Scientist: The target is a Rieske domain-containing protein from Pseudomonadota, possibly just one domain of it: MNTERLLCALDDLPDGGSRGMLREGLDDRLCVVRQGDDVFVWLNDCPHEHRPMEYRQDRFLSGDGRHIVCYAHSAHFDIRTGRCFAGPCIGQRLTKVPALVANGKVWIPVELPSIFD

The starting binder is a nanobody, numbered sequentially along its chain: QLQLQESGPGLVKPSETLSLTCTVSGGSVTEDEVAWGWIRQPPGKGLEWIGHILYGVGAFYNPSLENRVTISVDTSKNQFSLKLSSVTAADTAVYYCARHEIYDPDSEHRGQGTLVTVSS

Backbone model:
Amino acid sequence: MNTERLLCALDDLPDGGSRGMLREGLDDRLCVVRQGDDVFVWLNDCPHEHRPMEYRQDRFLSGDGRHIVCYAHSAHFDIRTGRCFAGPCIGQRLTKVPALVANGKVWIPVELPSIFD
Amino acid sequence: QLQLQESGPGLVKPSETLSLTCTVSGGSVTEDEVAWGWIRQPPGKGLEWIGHILYGVGAFYNPSLENRVTISVDTSKNQFSLKLSSVTAADTAVYYCARHEIYDPDSEHRGQGTLVTVSS
Repeated sequence: MNTERLLCALDDLPDGGSRGMLREGLDDRLCVVRQGDDVFVWLNDCPHEHRPMEYRQDRFLSGDGRHIVCYAHSAHFDIRTGRCFAGPCIGQRLTKVPALVANGKVWIPVELPSIFD
Repeated sequence: QLQLQESGPGLVKPSETLSLTCTVSGGSVTEDEVAWGWIRQPPGKGLEWIGHILYGVGAFYNPSLENRVTISVDTSKNQFSLKLSSVTAADTAVYYCARHEIYDPDSEHRGQGTLVTVSS
């Protein structure tokens, strides 16, 4: 039984940038951030109101590329920990999706975490 | 340069609507990727985000207040406004209007604030 699925190739992700993945209708389920060979994957769900974080498709990062941003509440999150450090959601966290980068590919669990757990 | 000035009544009776206006000079309320917002600080408490409006997109509110809050823009006067209905003493606070760039957490520019007291 496979516990992991292929998400994308590493080269599908802009280095120092972000992309939405696993699109359902008009919304992407995942916020994916690349920093060099590191990839951080989060559910695209702002913890305050459970809504998508991006205003424009694929744009999840602050202007300097150092924070994940939820536009609706102007909340800013640490890319590596998912912790909100600015805006109305201080102390709340994004829901992590563990990611493995191997052989130029990005893998995630077959079953994604639930925001209702 | 950029200036934000709050205006409106300093005293509001319970159950009525609190109404404030922010006049913007040195910038435009139609600026892209900019949030025009309201924040308040009740006596002895921390700052509470009320909501903001992004021109051409819409308004977004603190869920605890969203049933009572309206934020709107008047582009002809370069102003944005706050209406908070059905006020109680818990709504007594210093109210600030603010501008921030949604992708820059260090960009906030806040007005000087205005005290609004809810009292009979």

Colleague: Every structure and binding outcome here is computed rather than measured.

Scientist: Does Ile102Tyr, in the binder's CDR3 loop, do anything to binding at all?

Colleague: Yes, it's predicted to weaken it greatly. Ile102 only grazes target Val69, Tyr71, Ser74 and His76, yet with tyrosine the nanobody has no reliable placement. The larger ring may not fit there, so isoleucine stays.

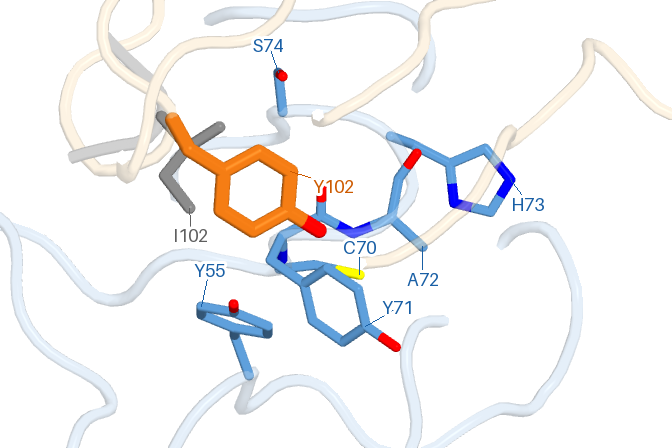
Ile102Tyr laid onto the earlier pose near target Tyr71 and Ser74, with the old side chain gray, the new one orange and target residues blue. In every panel, a dashed line is a polar contact in that particular model; only those that persist from model to model count as bonds in the text.

Scientist: Is binding increased, decreased or unchanged with Phe60Trp, in CDR2?

Colleague: Sharply decreased, in the prediction. Phe60 rests against target Tyr71 and Ala72. Tryptophan is also aromatic, but its bulkier double ring may be hard to accommodate, and no convincing complex emerges.

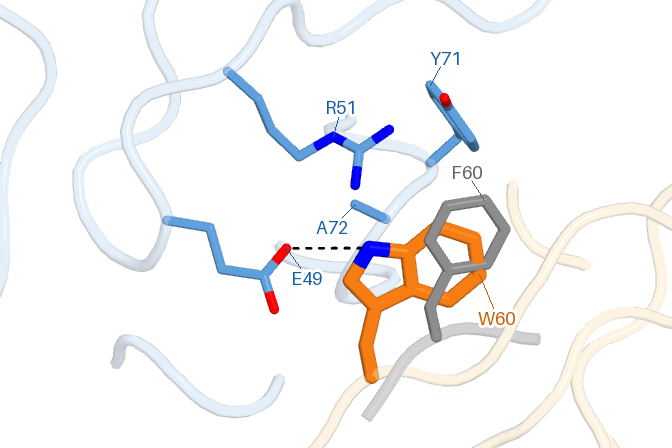
Phe60Trp with target Glu49, Arg51, Tyr71 and Ala72.

Scientist: What's the binding outcome of Tyr103Leu, in CDR3?

Colleague: A large predicted reduction. Tyr103 lies against target Arg59, Ser62 and Val69, and its backbone hydrogen-bonds to that of target Gly63. With leucine the pose is uncertain, suggesting that a branched hydrocarbon can't replace the flat ring and its hydroxyl.

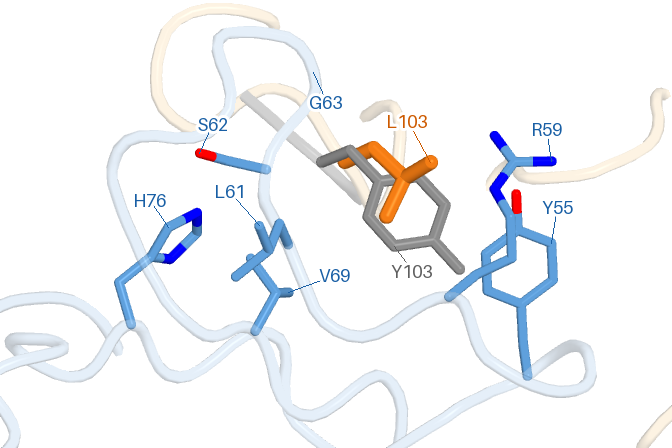
Tyr103Leu with target Arg59, Ser62, Gly63 and Val69.

Scientist: Is binding lost with Tyr103Gln?

Colleague: Yes, predicted binding declines steeply, and the nanobody can't be placed with confidence. Glutamine can form hydrogen bonds, but presumably lacks the broad face that tyrosine offers the target. The starting design remains the running best.

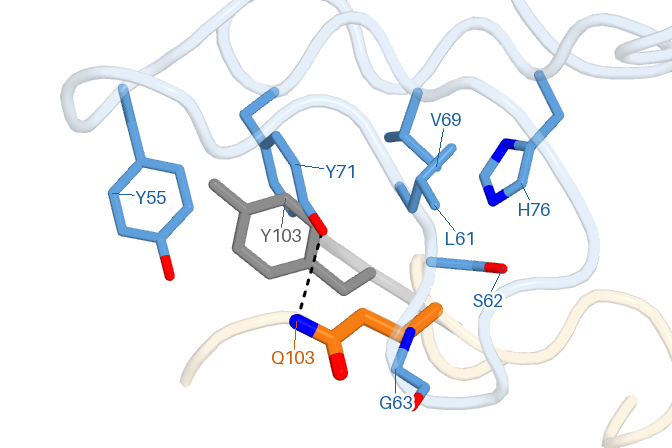
Tyr103Gln with target Tyr55, Ser62, Gly63 and Val69.

Scientist: Would Pro105Ile, further along CDR3, disrupt binding?

Colleague: No, it's predicted to enhance it. Proline touches target His67 and His76; isoleucine keeps both and also reaches Phe85 and Ala86. Nearby, binder Ile102 gains packing and a backbone hydrogen bond with target Ser74. The larger side chain probably covers more hydrophobic surface, and removing proline's constraint may help the loop settle. This variant becomes the running best.

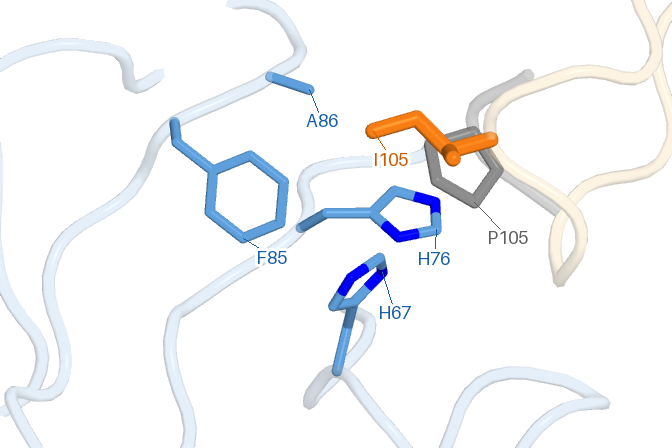
Pro105Ile with target His67, His76, Phe85 and Ala86.

Scientist: With Ile105 in place, does Phe60Trp do anything to binding?

Colleague: Yes, it weakens modelled binding. In the running best, Phe60 meets target Arg51 and Ala72, whereas tryptophan meets Tyr71, Ala72 and His73. Meanwhile binder Ile102 loses its backbone hydrogen bonds to target Ser74 and His76. Fitting the bigger ring may shift the binder at CDR3's expense, so phenylalanine stays.

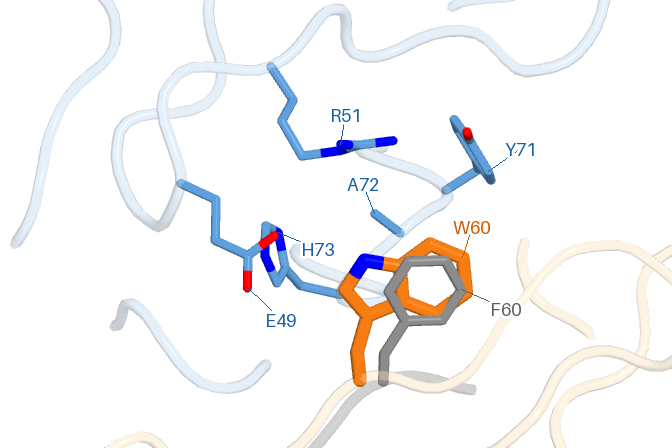
Phe60Trp with target Arg51, Tyr71, Ala72 and His73.

Scientist: How would you classify the effect of Tyr103Phe on binding?

Colleague: Decreased, by the prediction. Phenylalanine keeps tyrosine's contacts and adds target Tyr55, which binder Asp32 and Glu33 also engage. However, binder Ile102 loses its packing against target Ser74 and its backbone hydrogen bonds to Ser74 and His76. The hydroxyl may help position the loop, though no contact of its own explains that. Tyrosine is retained.

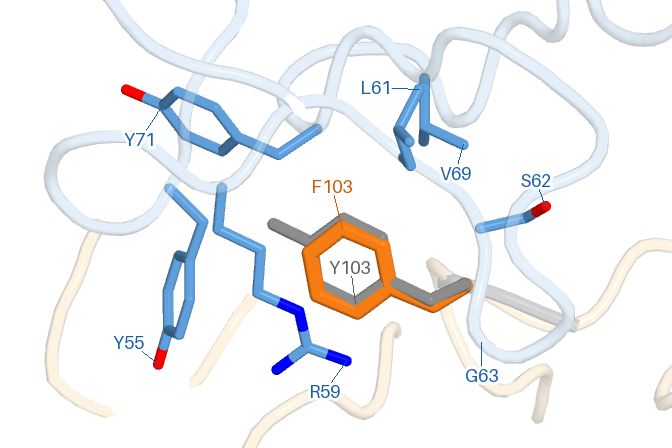
Tyr103Phe with target Tyr55, Arg59, Ser62 and Val69.

Scientist: What happens to binding with Phe60Asp?

Colleague: A large reduction is predicted. The ring that lies against target Arg51 and Ala72 gives way to a short, charged group, and no dependable pose remains. Aspartate could in principle pair with arginine, but this site seems to favor phenylalanine's nonpolar surface.

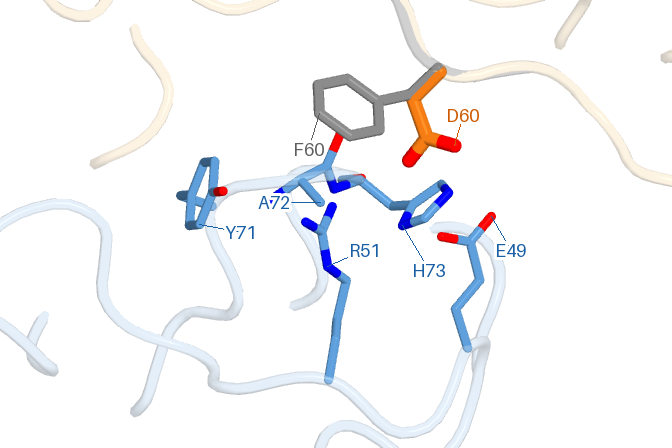
Phe60Asp laid onto the earlier pose, with target Glu49, Arg51 and Ala72.

Scientist: Is binding lost with Tyr103Gly?

Colleague: Yes, computed binding falls sharply, with no clear docking arrangement. Glycine has no side chain to cover target Arg59, Ser62 and Val69, and its flexibility may also loosen the backbone pairing with Gly63.

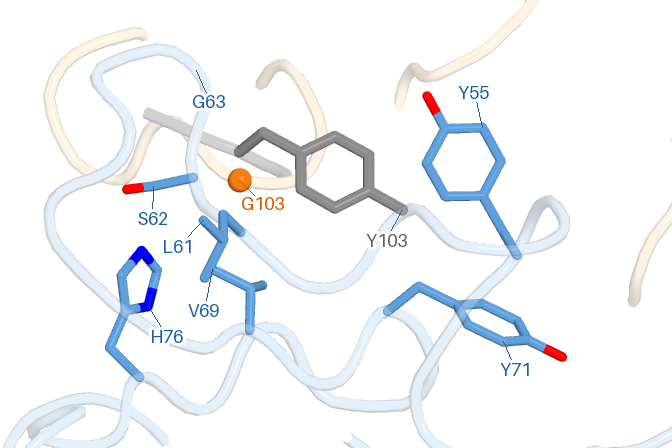
Tyr103Gly with target Ser62, Gly63, Val69 and Tyr71.

Scientist: Would Ala35His, in CDR1, disrupt binding?

Colleague: No, it enhances predicted binding. Alanine has no steady contact, while histidine reaches the backbone of target Tyr71 with a hydrogen bond. Target Tyr55 also gains hydrogen bonds from binder Asp32 and the Glu33 backbone, plus packing from binder Leu54. In exchange, target Ser74 loses its hydrogen bond with binder His100 and its packing with His100 and Ile102. The gains apparently outweigh that, and His35 joins Ile105 in the running best.

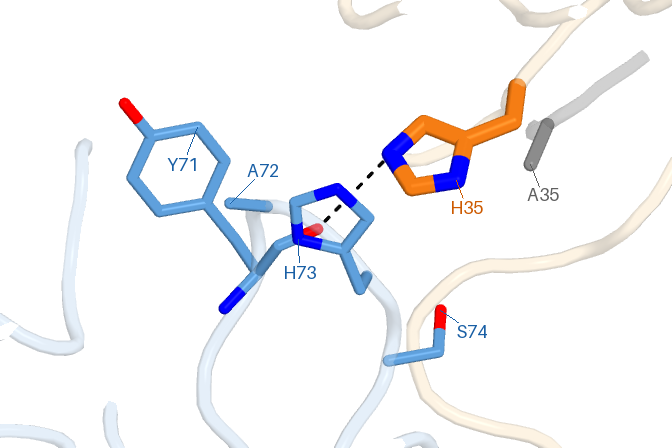
Ala35His with target Tyr71, Ala72, His73 and Ser74.

Scientist: On that background, does Tyr103Asp affect binding at all?

Colleague: Yes, it's expected to weaken it severely. Tyr103 now touches target Tyr55 as well as Arg59, Ser62 and Val69. Aspartate yields no trustworthy complex despite the nearby arginine, perhaps because it gives up that packing and puts a charge near valine.

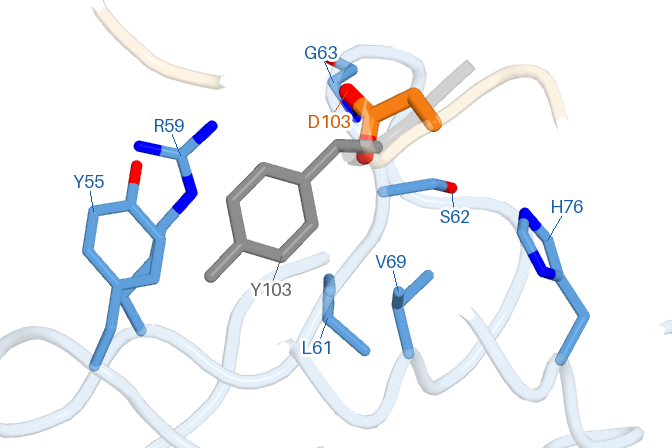
Tyr103Asp with target Tyr55, Arg59, Ser62 and Val69.

Scientist: How does Asp32Glu, in CDR1, rate for binding: increased, decreased or unchanged?

Colleague: Decreased, as modelled. Both acids form a salt bridge with target Arg56, but glutamate loses the hydrogen bond to target Tyr55, and binder Val57 comes away from target Tyr71. The shorter aspartate seems better sized to engage both partners, and it stays.

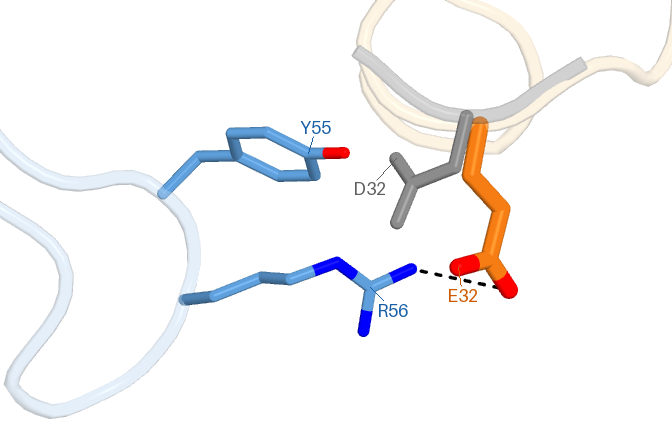
Asp32Glu with target Tyr55 and Arg56.

Scientist: What's the outcome of Tyr103Gly now that the binder carries His35?

Colleague: Again a large drop in predicted binding. Removing the ring from target Tyr55, Arg59, Ser62 and Val69 leaves the pose unresolved. The added CDR1 hydrogen bonds apparently can't compensate.

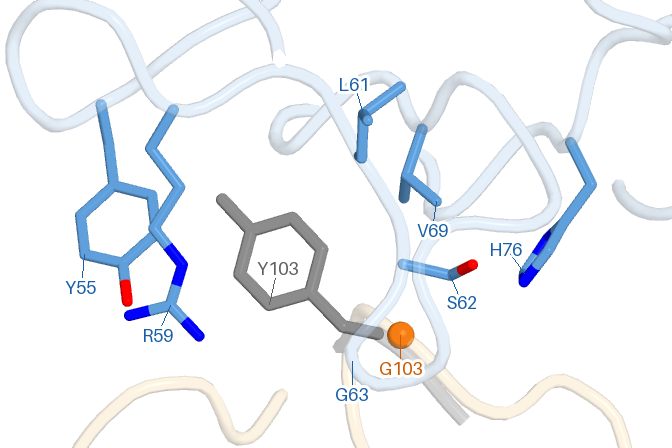
Tyr103Gly with target Tyr55, Arg59, Ser62 and Val69.

Scientist: Is binding lost with Tyr103Val?

Colleague: Yes, it's predicted to decline heavily, and no credible placement appears. Valine is hydrophobic but branches close to the backbone, so it probably can't span the target surface that tyrosine covers.

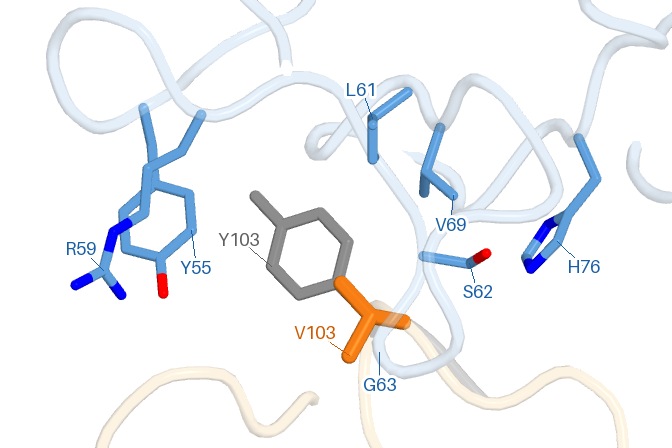
Tyr103Val with target Tyr55, Arg59, Gly63 and Val69.

Scientist: Would Tyr103Met disrupt binding?

Colleague: Yes, modelled binding is badly disrupted, leaving the nanobody's position in doubt. Methionine has more reach than valine, but a flexible chain seems a poor substitute for a rigid ring against target Tyr55, Arg59 and Val69. The running best keeps Tyr103.

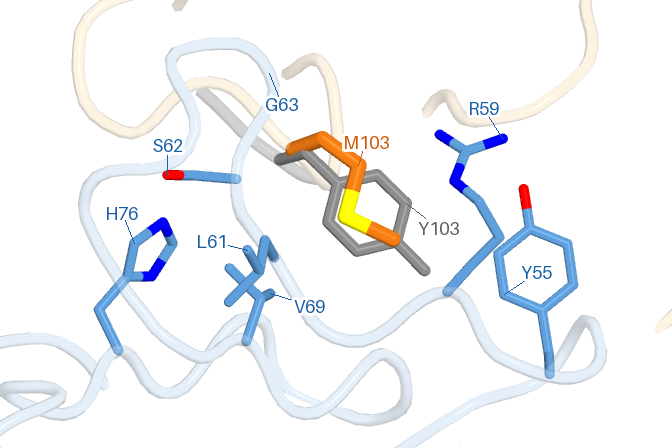
Tyr103Met with target Tyr55, Arg59, Ser62 and Val69.

Scientist: Does His100Lys, in CDR3, do anything to binding?

Colleague: Yes, it's predicted to strengthen it. Histidine only brushes target Ser74 in the running best, and the longer, positively charged lysine does the same, so the contacts don't explain the gain. The change is kept.

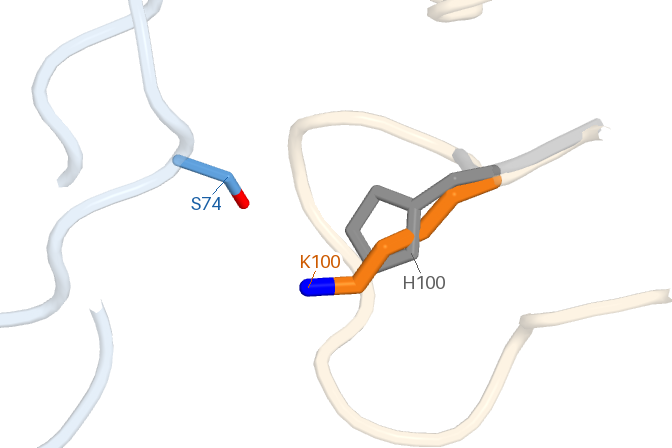
His100Lys with target Ser74.

Scientist: Which design is best overall?

Colleague: Ala35His/His100Lys/Pro105Ile, which has a confidently modelled interface and is predicted to bind far better than the start: QLQLQESGPGLVKPSETLSLTCTVSGGSVTEDEVHWGWIRQPPGKGLEWIGHILYGVGAFYNPSLENRVTISVDTSKNQFSLKLSSVTAADTAVYYCARKEIYDIDSEHRGQGTLVTVSS

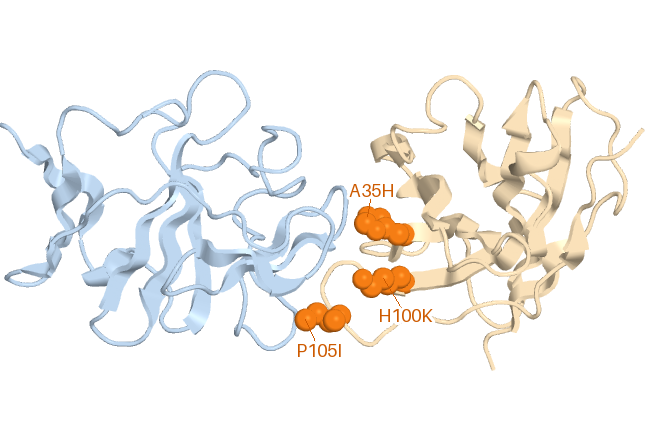
The whole final complex, with the target pale blue, the binder pale orange and the Ala35His/His100Lys/Pro105Ile side chains as orange spheres.

Scientist: So what does this target want from a binder?

Colleague: In CDR3, the predictions favor tyrosine at 103, lying against target Tyr55, Arg59, Ser62 and Val69 with its backbone paired to Gly63. They favor hydrophobic isoleucines on either side: one at 105 against target His76 and Phe85, and one at 102 touching target Tyr71 while its backbone bonds to Ser74. Lysine is preferred to histidine at 100, for unclear reasons.

In CDR1, they favor acids facing the target's arginines, with binder Asp32 pairing with Arg56 and binder Glu33 with Arg56 and Arg59. Both also hydrogen-bond to target Tyr55, Glu33 through its backbone. Histidine at 35 supplies the reach to bond with the backbone of target Tyr71.

In CDR2, they favor phenylalanine at 60, against target Tyr71, Ala72 and His73. Binder Leu54 and Val57 cover target Tyr55 and Tyr71, binder His52 bonds to the backbone of target Ala72, and framework Trp49 touches target His73, though no variant tests these supporting positions.

The predictions argue most strongly against nonaromatic residues at 103, aspartate at 60 and tyrosine at 102. Even the conservative Tyr103Phe, Phe60Trp and Asp32Glu are disfavored, which suggests that these sites need a particular size and shape as well as suitable chemistry.